A nanobody against a NIPSNAP domain-containing protein

An aspartate lying among arginines on a helix is the most distinctive residue of this site, and a lysine and neighboring tyrosines of the starting nanobody converge on it. The target is a NIPSNAP domain-containing protein from Micromonosporaceae. All structures and binding outcomes here come from prediction, and none has been measured.

Target: MITCVVHYTIDPEQIAAFERFAREWMRLVAKHGGVHHGYFLPAEGASDKAEALFSFESLAAYERYRALFGHDPEFVAADRIRDESKCVVRYERTFMRPLLPAG

Starting nanobody: EVQLVESGGGLVQAGGSLRLSCAASGFDFGLLKMYWYRQAPGKEREWVAAIRTGGVTDYADSVKGRFTISRDNSKNTVYLQMNSLKPEDTAVYYCNVDDEWSDDSFTYYWGQGTQVTVSS

Predicted starting complex, target first:
Amino acid sequence: MITCVVHYTIDPEQIAAFERFAREWMRLVAKHGGVHHGYFLPAEGASDKAEALFSFESLAAYERYRALFGHDPEFVAADRIRDESKCVVRYERTFMRPLLPAG
Amino acid sequence: EVQLVESGGGLVQAGGSLRLSCAASGFDFGLLKMYWYRQAPGKEREWVAAIRTGGVTDYADSVKGRFTISRDNSKNTVYLQMNSLKPEDTAVYYCNVDDEWSDDSFTYYWGQGTQVTVSS
């Protein structure tokens, strides 16, 4: 299992659009074989930083999911929220091995 | 470093046509998602059109059917063909890029803009 950690810099004036984008993206990750661990939004401190974490069974599974971005109508529609609002200023991805609490 | 230069703006009568160009440098152009935005005086910048690395296009409802976005990867250039222009299309037009496929990081890059004025 591999976890993708996305480090966002967002426009605080566009937080409502970022939340709409995030809700669609969480649904789409789950639909396409991933486990989304959530978006973590500004609370105290920096107003423009957010985190998202989601996992796939392998990097190969992640790459199949990623291949949908340019073609799948639902991913294109979710991306349009980001495009229209410019709620995401920049992002960075890091792939990590998860160490999760035992159930 | 990415540099974006828009051109092709001007004054045109309603019903007329213009073709905007945006030259990009400092990237592998085939990896970019390219956008057009516009900003009328006293208004917020609004999205107009996008073209993805695979050529899939999308348009704002206000321009759909009248505007066509296209790209020429050999010239590192994105175009906006604007037909059936209306006075409400008057704005500064900006191109913008997103590196959709970068694994490390991405920051949106903006050009300087080109003025389009549509007279009635």
């Amino acid at each position: 299992m591999i976890t993708c950690v996305v480090h966002y810099t967002i426009d605080p004036e566009q937080i409502a659009a970022f939340e709409r984008f995030a809700r669609e993206w969480m649904r789409l990750v789950a639909k396409h074989g991933g486990v989304h661990h959530g978006y973590f939004l500004p609370a105290e401190g920096a107003s423009d930083k957010a985190e998202a974490l989601f996992s796939f069974e392998s990097l190969a599974a992640y790459e199949r999911y990623r291949a949908l971005f340019g073609h799948d109508p639902e991913f294109v529609a979710a991306d349009r929220i980001r495009d229209e609002s410019k709620c995401v200023v920049r992002y960075e991805r890091t792939f990590m091995r998860p160490l999760l609490p035992a159930g | 470093e990415v540099q974006l230069v828009e051109s092709g703006g001007g004054l045109v009568q309603a019903g007329g046509s213009l073709r905007l160009s945006c030259a990009a440098s400092g990237f592998d152009f085939g990896l970019l998602k390219m956008y057009w935005y516009r900003q009328a005086p006293g208004k917020e910048r609004e999205w107009v059109a996008a073209i993805r690395t695979g050529g899939v296009t999308d348009y704002a409802d206000s321009v759909k059917g009248r505007f066509t976005i296209s790209r020429d990867n050999s010239k590192n250039t994105v175009y906006l063909q604007m037909n059936s222009l209306k006075p409400e299309d008057t704005a500064v037009y900006y191109c913008n890029v997103d590196d959709e496929w970068s694994d490390d990081s991405f920051t949106y890059y903006w050009g300087q803009g080109t003025q389009v004025t549509v007279s009635s």

Numbering is sequential along each chain, with no antibody scheme. The aspartate is the target's Asp83. The binder's CDR1, CDR2 and framework cover its helix, while CDR3 runs along the strand from Val89 to Arg93. Each variant is made from the best design so far and compared with it. Edited residues are the binder's, and the residues they contact are the target's.

1. Ser102→Gly and Asp103→Met alter CDR3, where the serine makes a backbone hydrogen bond to Arg93 and the aspartate grazes it. The complex is predicted to form about as readily, so neither edit is kept. Gly102 has no steady contact and Met103 still only grazes Arg93, suggesting that these side chains contribute little.

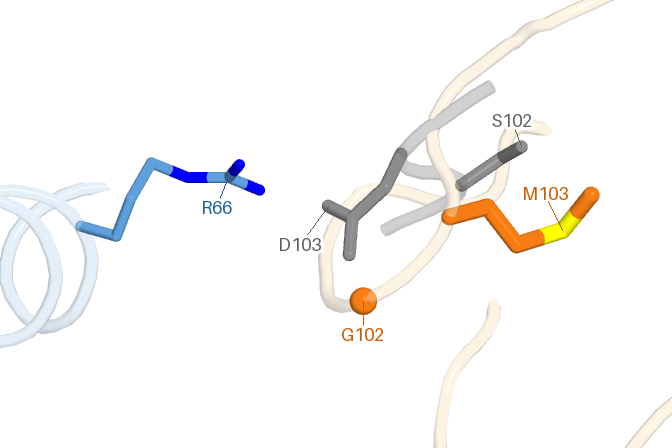
Asp103→Met and Ser102→Gly near the target's Arg66, with old side chains gray, new ones orange and target residues blue. Only one of the repeated predictions is pictured each time, with dashes for its possible hydrogen bonds; some don't hold up in repeat predictions, and the text doesn't count them.

2. Tyr59→Ile in CDR2 comes with Asp99→Gly and Ser105→Arg in CDR3. Tyr59 hydrogen-bonds to Arg80 through its backbone, Asp99 brushes Tyr91, and Ser105 rests on Glu92. The set is predicted to underperform the best design so far and is dropped. It cannot be placed reliably on the target, so there are no contacts to explain why.

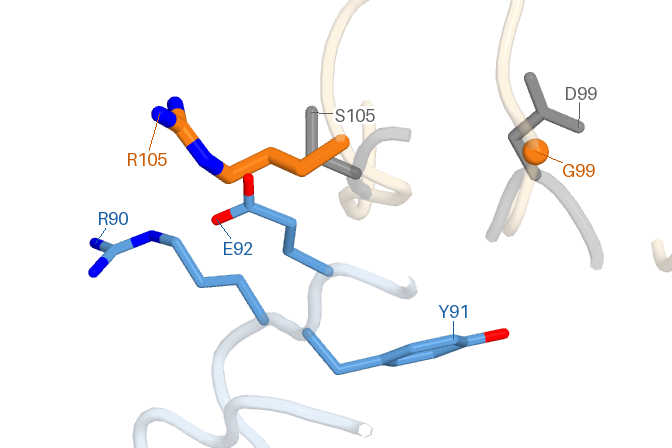
Ser105→Arg and Asp99→Gly with the target's Arg90, Tyr91 and Glu92.

3. Asp98→Thr and Ser102→Glu change the CDR3 residues that form a salt bridge with Arg82 and a backbone hydrogen bond with Arg93, respectively. The predicted effect is weaker binding, and both are discarded. Again no trustworthy pose emerges. Removing the charge facing Arg82 is a plausible cause, though it is not isolated here.

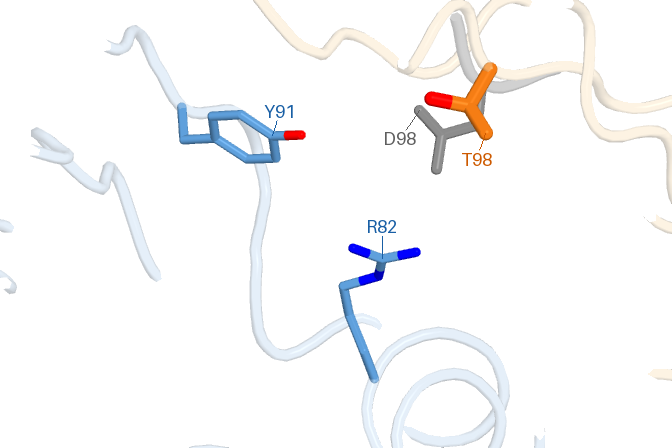
Asp98→Thr with the target's Arg82 and Tyr91.

4. Asp98→Glu lengthens the partner of Arg82, and Asp104→Gly removes a CDR3 side chain that skims Tyr91 and Glu92. The binder is expected to bind more tightly, and both edits carry forward. Glu98 keeps the salt bridge and adds a hydrogen bond to Tyr91, while Gly104 pairs backbone to backbone with Arg93. Longer reach could help, as could losing an acid near Glu92.

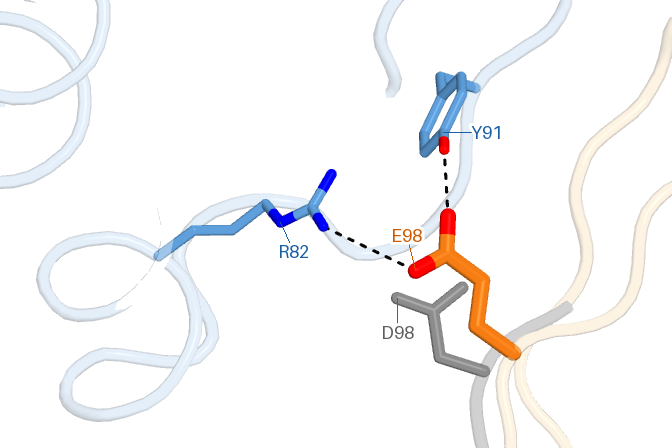
Asp98→Glu with the target's Arg82 and Tyr91.

5. Arg52→Tyr replaces a CDR2 residue that lies on Gly70 and Val76, hydrogen-bonds to the Phe69 backbone and forms a salt bridge with Asp79. The edit is predicted to boost affinity greatly and is kept. Tyr52 packs against Gly70, Val76 and Asp79, and hydrogen-bonds to Asp79. Its ring probably covers this shallow patch better than a flexible arginine, while its hydroxyl still satisfies the carboxylate.

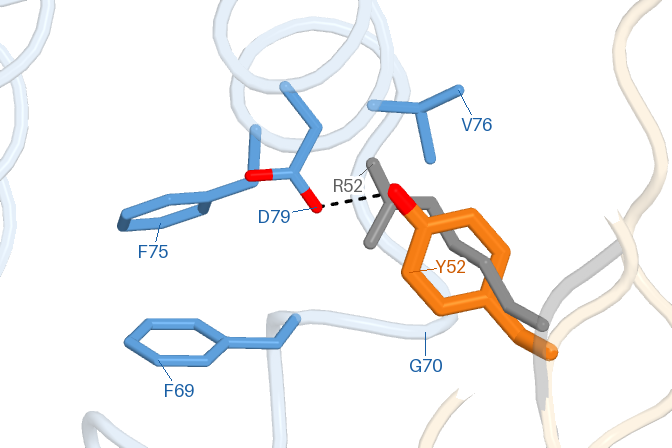
Arg52→Tyr with the target's Phe69, Gly70, Phe75, Val76 and Asp79.

6. Glu100→Leu, Phe106→Ile and Tyr108→His all fall in CDR3. Glu100 grazes Arg66, Phe106 packs against Tyr91 and pairs with its backbone, and Tyr108 leans on Lys86. As modelled, this variant binds far less strongly, and it is set aside. Leu100 gains a backbone hydrogen bond to Arg66, but Ile106 keeps only its packing and His108 has no steady contact. CDR3 seems to loosen its hold on the strand.

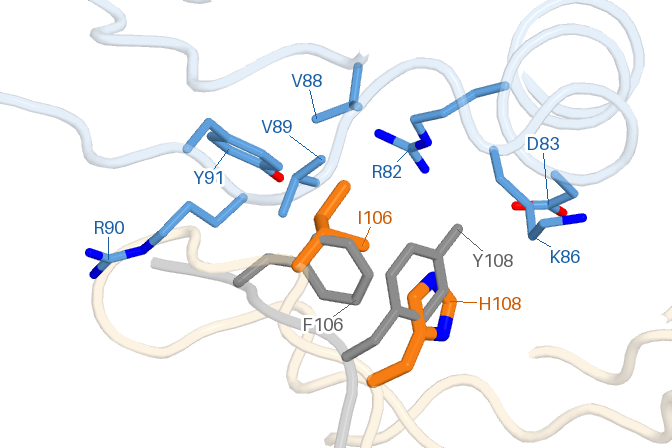
Phe106→Ile and Tyr108→His with the target's Arg82, Asp83, Lys86 and Val88 through Tyr91.

7. Asp103→Phe and Gly104→Asp act beside Arg93, which Asp103 brushes and Gly104 binds backbone to backbone. The complex is predicted to form less readily, so neither stays. Phe103 reaches Phe95, but Asp104 loses the backbone bond and only skims the strand. The restored acid may sit poorly near Glu92.

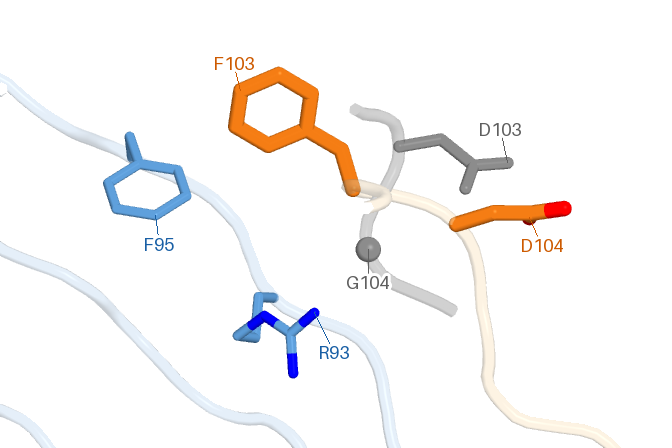
Gly104→Asp and Asp103→Phe with the target's Arg93 and Phe95, the old binder laid onto the new pose.

8. Tyr52→His, Asp58→Tyr and Glu98→Val replace the partners of Asp79, Arg80 and Arg82, respectively; Asp58 in CDR2 also touches Val76. The set is predicted to fall far short of the best design so far and is dropped. His52 loses Asp79, Tyr58 turns to Gly70, Pro73 and Val76, and Val98 merely packs against Asp83. The pose shifts, probably because several polar anchors go together.

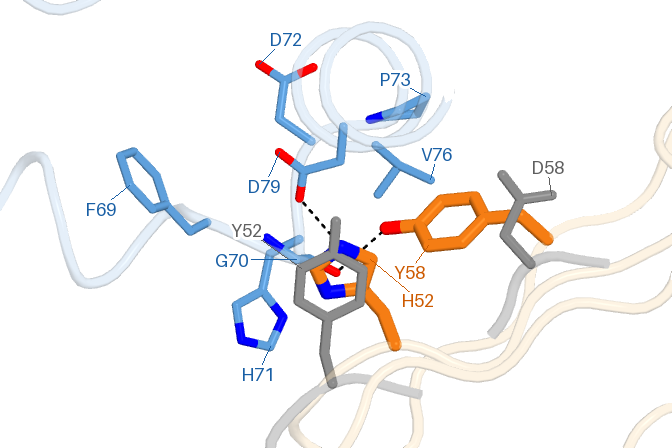
Tyr52→His and Asp58→Tyr with the target's Phe69 through Pro73, Val76 and Asp79.

9. Glu98→Arg reverses the charge that pairs with Arg82, at a residue also contacting Tyr91, and Gly104→Asn alters the backbone partner of Arg93. The computed effect is much weaker binding, and neither is kept. Asn104 retains the backbone bond. Arg98 finds a salt bridge with Asp83 but puts positive charge beside Arg82, making it the likelier cause.

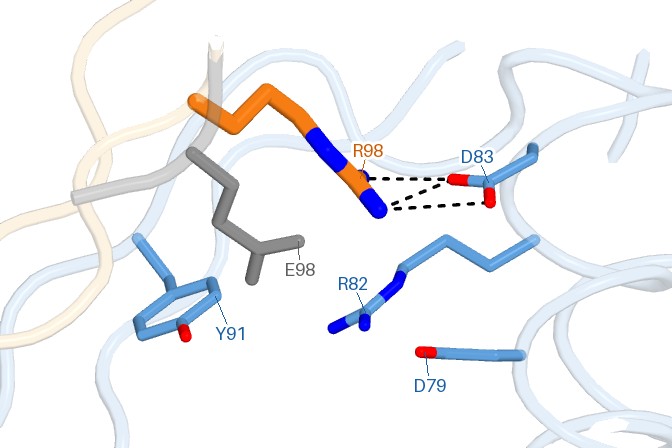
Glu98→Arg with the target's Asp79, Arg82, Asp83 and Tyr91.

10. Tyr52→Val shrinks the residue covering Gly70, Val76 and Asp79, while Glu98→Arg again replaces the partner of Arg82. The binder is expected to bind far less tightly, and both edits are discarded. No reliable pose is found. Valine presumably cannot span the patch, but the charge reversal could account for much of the loss.

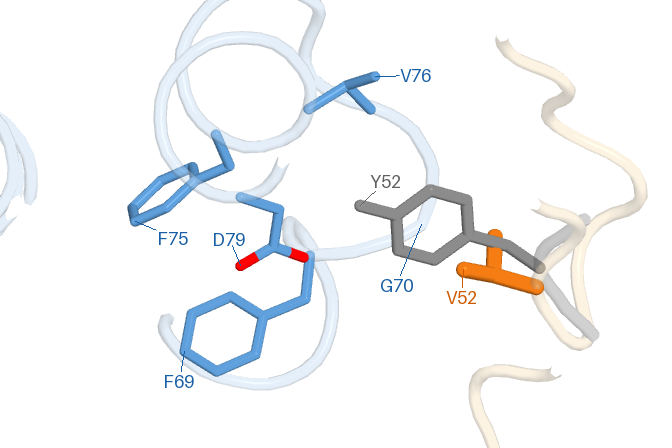
Tyr52→Val with the target's Phe69, Gly70, Phe75, Val76 and Asp79, the variant laid onto the earlier design's pose.

11. Trp101→Phe changes a CDR3 residue whose backbone now hydrogen-bonds to Arg93. The edit is predicted to reduce affinity and is not adopted. Phe101 only grazes Arg66 and Arg93, and the binder's Glu98, Ser105 and Tyr108 lose packing contacts. In this setting the smaller ring may let the loop settle differently.

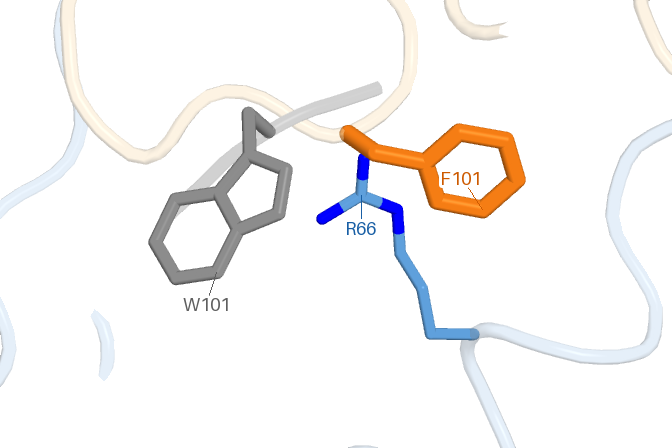
Trp101→Phe with the target's Arg66.

12. Leu32→Asn changes a CDR1 residue with no steady contact, and Gly104→Phe puts a ring on the backbone partner of Arg93. This variant is predicted to bind less strongly and is dropped. Asn32 stays uninvolved, while Phe104 keeps the backbone bond and packs against Phe95. The binder's Glu98, Ser105 and Tyr108 again lose packing, which may outweigh that gain.

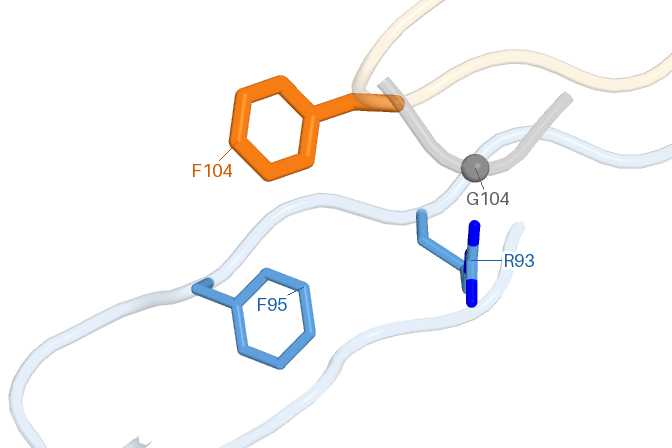
Gly104→Phe with the target's Arg93 and Phe95.

13. Gly54→Ser in CDR2 comes with Trp101→Phe and Phe106→Met. Gly54 has no steady contact, Trp101 bonds to Arg93 through its backbone, and Phe106 lies against Tyr91. The complex is predicted to form more readily, and all three carry forward. Ser54 hydrogen-bonds to the Gly70 backbone and touches His71, Met106 preserves the packing and backbone pairing with Tyr91, and Phe101 has no steady contact. The binder's Tyr37, Asn96 and Trp110 gain contacts with Lys86, although Glu98 loses its hydrogen bond to Tyr91. Since Phe101 alone was unfavorable, the gain probably involves Ser54, Met106 or the combination.

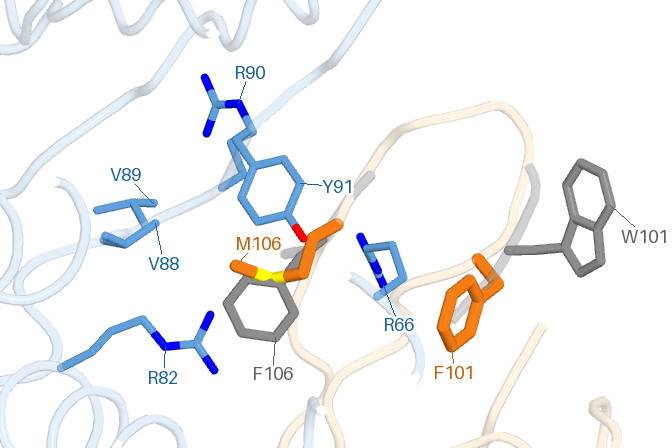
Phe106→Met and Trp101→Phe with the target's Arg66, Arg82 and Val88 through Tyr91.

14. Glu98→Gln neutralizes the residue that pairs with Arg82 and sits near the like-charged Asp83. It is predicted to underperform the best design so far, so glutamate stays. Gln98 only brushes Asp83, and the binder's Tyr37 and Asn96 lose their hydrogen bonds to Lys86. With size almost unchanged, this suggests that the salt bridge is worth more than relief from the nearby acid.

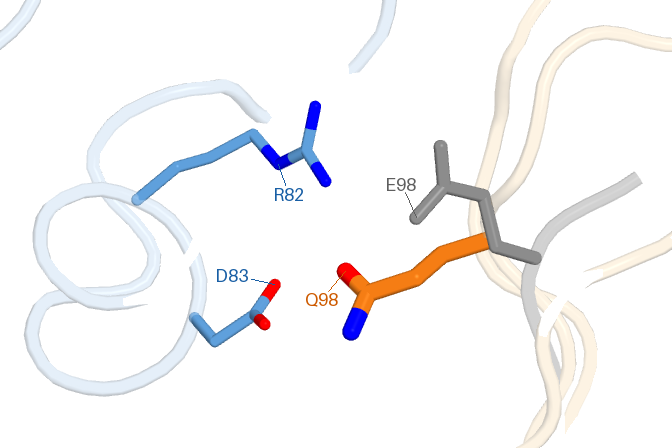
Glu98→Gln with the target's Arg82 and Asp83.

15. Tyr35→Leu replaces a CDR1 residue that packs against and hydrogen-bonds to Asp83, and Glu100→Gly removes what is now a salt bridge with Arg66. The expected effect is weaker binding, and neither is kept. Leu35 retains only the packing, Gly100 offers Arg66 a backbone hydrogen bond, and several contacts with Lys86 disappear. Either lost polar side chain could be responsible.

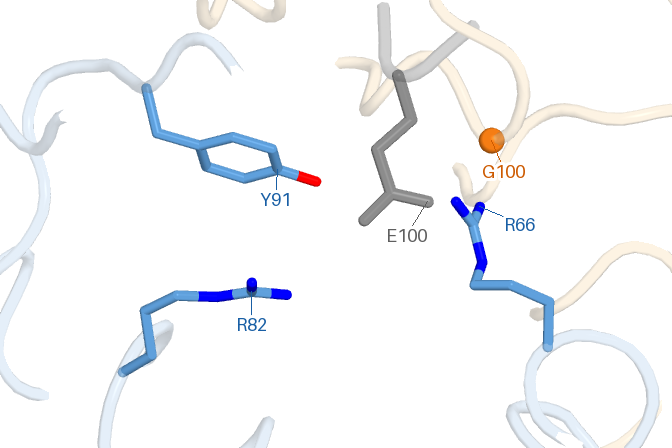
Glu100→Gly with the target's Arg66, Arg82 and Tyr91.

16. Gly30→Ser in CDR1 and Thr53→Phe in CDR2 change residues with no steady contact, while Thr107→Glu changes a CDR3 residue that grazes Arg90. The binder is expected to bind about as tightly, so the edits are not adopted. Glu107 forms a salt bridge with Arg90, Phe53 brushes His71 as the binder's Ser54 leaves it, and Ser30 stays free. The new ion pair may be too exposed to add much.

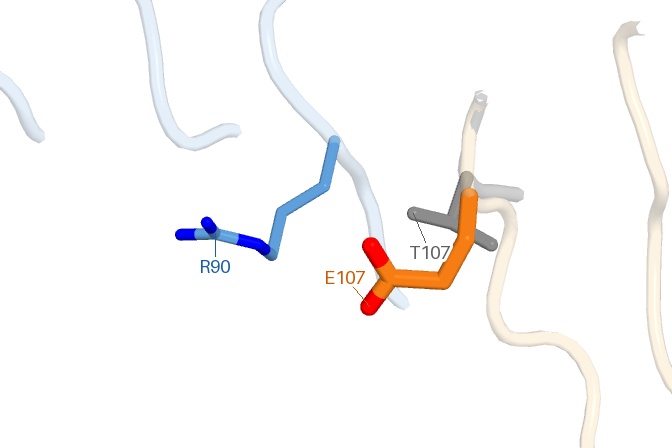
Thr107→Glu with the target's Arg90.

17. Asp58→Trp replaces the residue that forms a salt bridge with Arg80. The edit is predicted to reduce affinity sharply and is discarded. Trp58 hydrogen-bonds to the Gly70 backbone and packs against Pro73 and Val76, but the salt bridge goes, as does the one between the binder's Lys33 and the target's Asp83. The added packing apparently cannot replace the charge pairing.

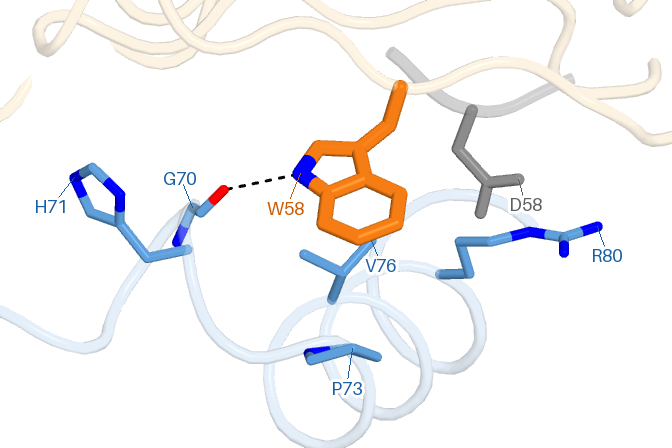
Asp58→Trp with the target's Gly70, His71, Pro73, Val76 and Arg80.

18. Ser54→Leu and Asp58→Leu replace the polar partners of the Gly70 backbone and Arg80, while Phe101→Trp changes a residue with no steady contact. As modelled, this variant binds far less strongly, and it is dropped. Leu54 touches His71 and Leu58 touches Val76, both without their polar bonds, and Trp101 stays unengaged. The result fits a need for acid at binder position 58, though the edits are not separated.

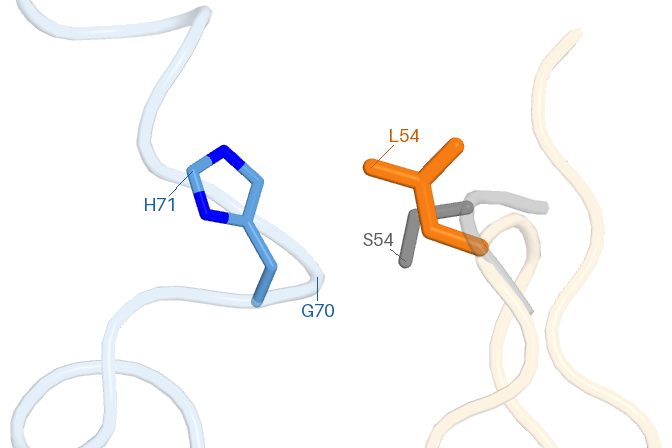
Ser54→Leu with the target's Gly70 and His71.

19. Val56→Thr in CDR2 comes with Gly104→Phe and Tyr108→Arg. Val56 rests on Gly70, Gly104 now only skims the strand, and Tyr108 packs against Lys86 and Val89. The complex is predicted to form less readily, so none is kept. Thr56 and Phe104 hydrogen-bond to the backbones of Gly70 and Arg93, respectively, and Arg108 pairs with Asp83. However, the binder's Tyr37, Asn96 and Trp110 lose contacts with Lys86, perhaps because the arginine disturbs that cluster.

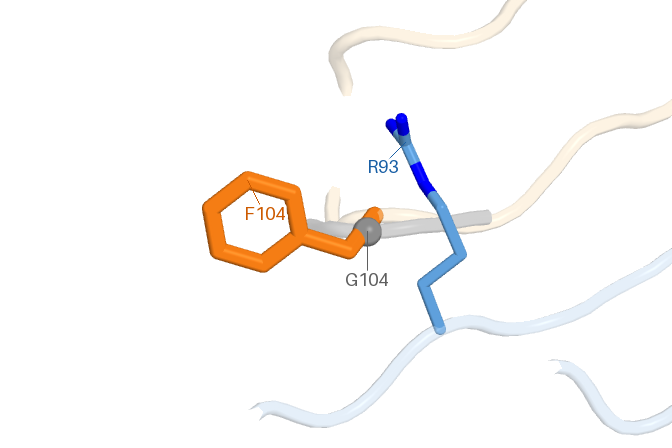
Gly104→Phe with the target's Arg93.

The best design overall is variant 13, carrying Arg52→Tyr, Gly54→Ser, Asp98→Glu, Trp101→Phe, Asp104→Gly and Phe106→Met. Its interface is modelled with confidence, and it is predicted to bind far better than the start.

Final nanobody: EVQLVESGGGLVQAGGSLRLSCAASGFDFGLLKMYWYRQAPGKEREWVAAIYTSGVTDYADSVKGRFTISRDNSKNTVYLQMNSLKPEDTAVYYCNVEDEFSDGSMTYYWGQGTQVTVSS

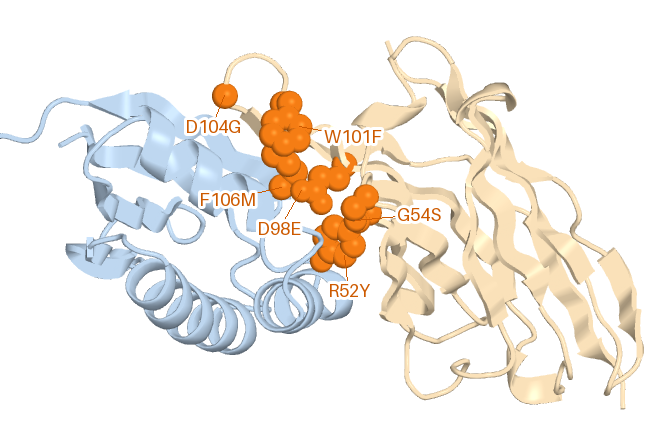
The whole final complex, with the target pale blue, the binder pale orange and side chains that differ from the start as orange spheres.

The predictions favor a binder that matches the charges of the target's helix. Single edits give the clearest support: Asp58 facing the target's Arg80, Glu98 facing its Arg82, and Tyr52 covering its Gly70 and Val76 while hydrogen-bonding to Asp79. The target's Asp83 is held by the binder's Lys33, Tyr35 and Tyr37.

With less certainty, they favor a small hydrogen-bond donor at binder position 54, an acid at 100 for the target's Arg66, a residue such as methionine at 106 that preserves backbone pairing with the target's Tyr91, and tyrosine at 108 against its Lys86 and Val89. Glycine at binder position 104 is part of the best design, and no variant replacing it does as well.

They disfavor neutral or positive side chains at binder position 98, hydrophobic replacements at 58, and edits that loosen the contacts around the target's Lys86. New contacts at the rim, such as those with its Pro73, Arg90 or Phe95, come with no predicted gain in these variants.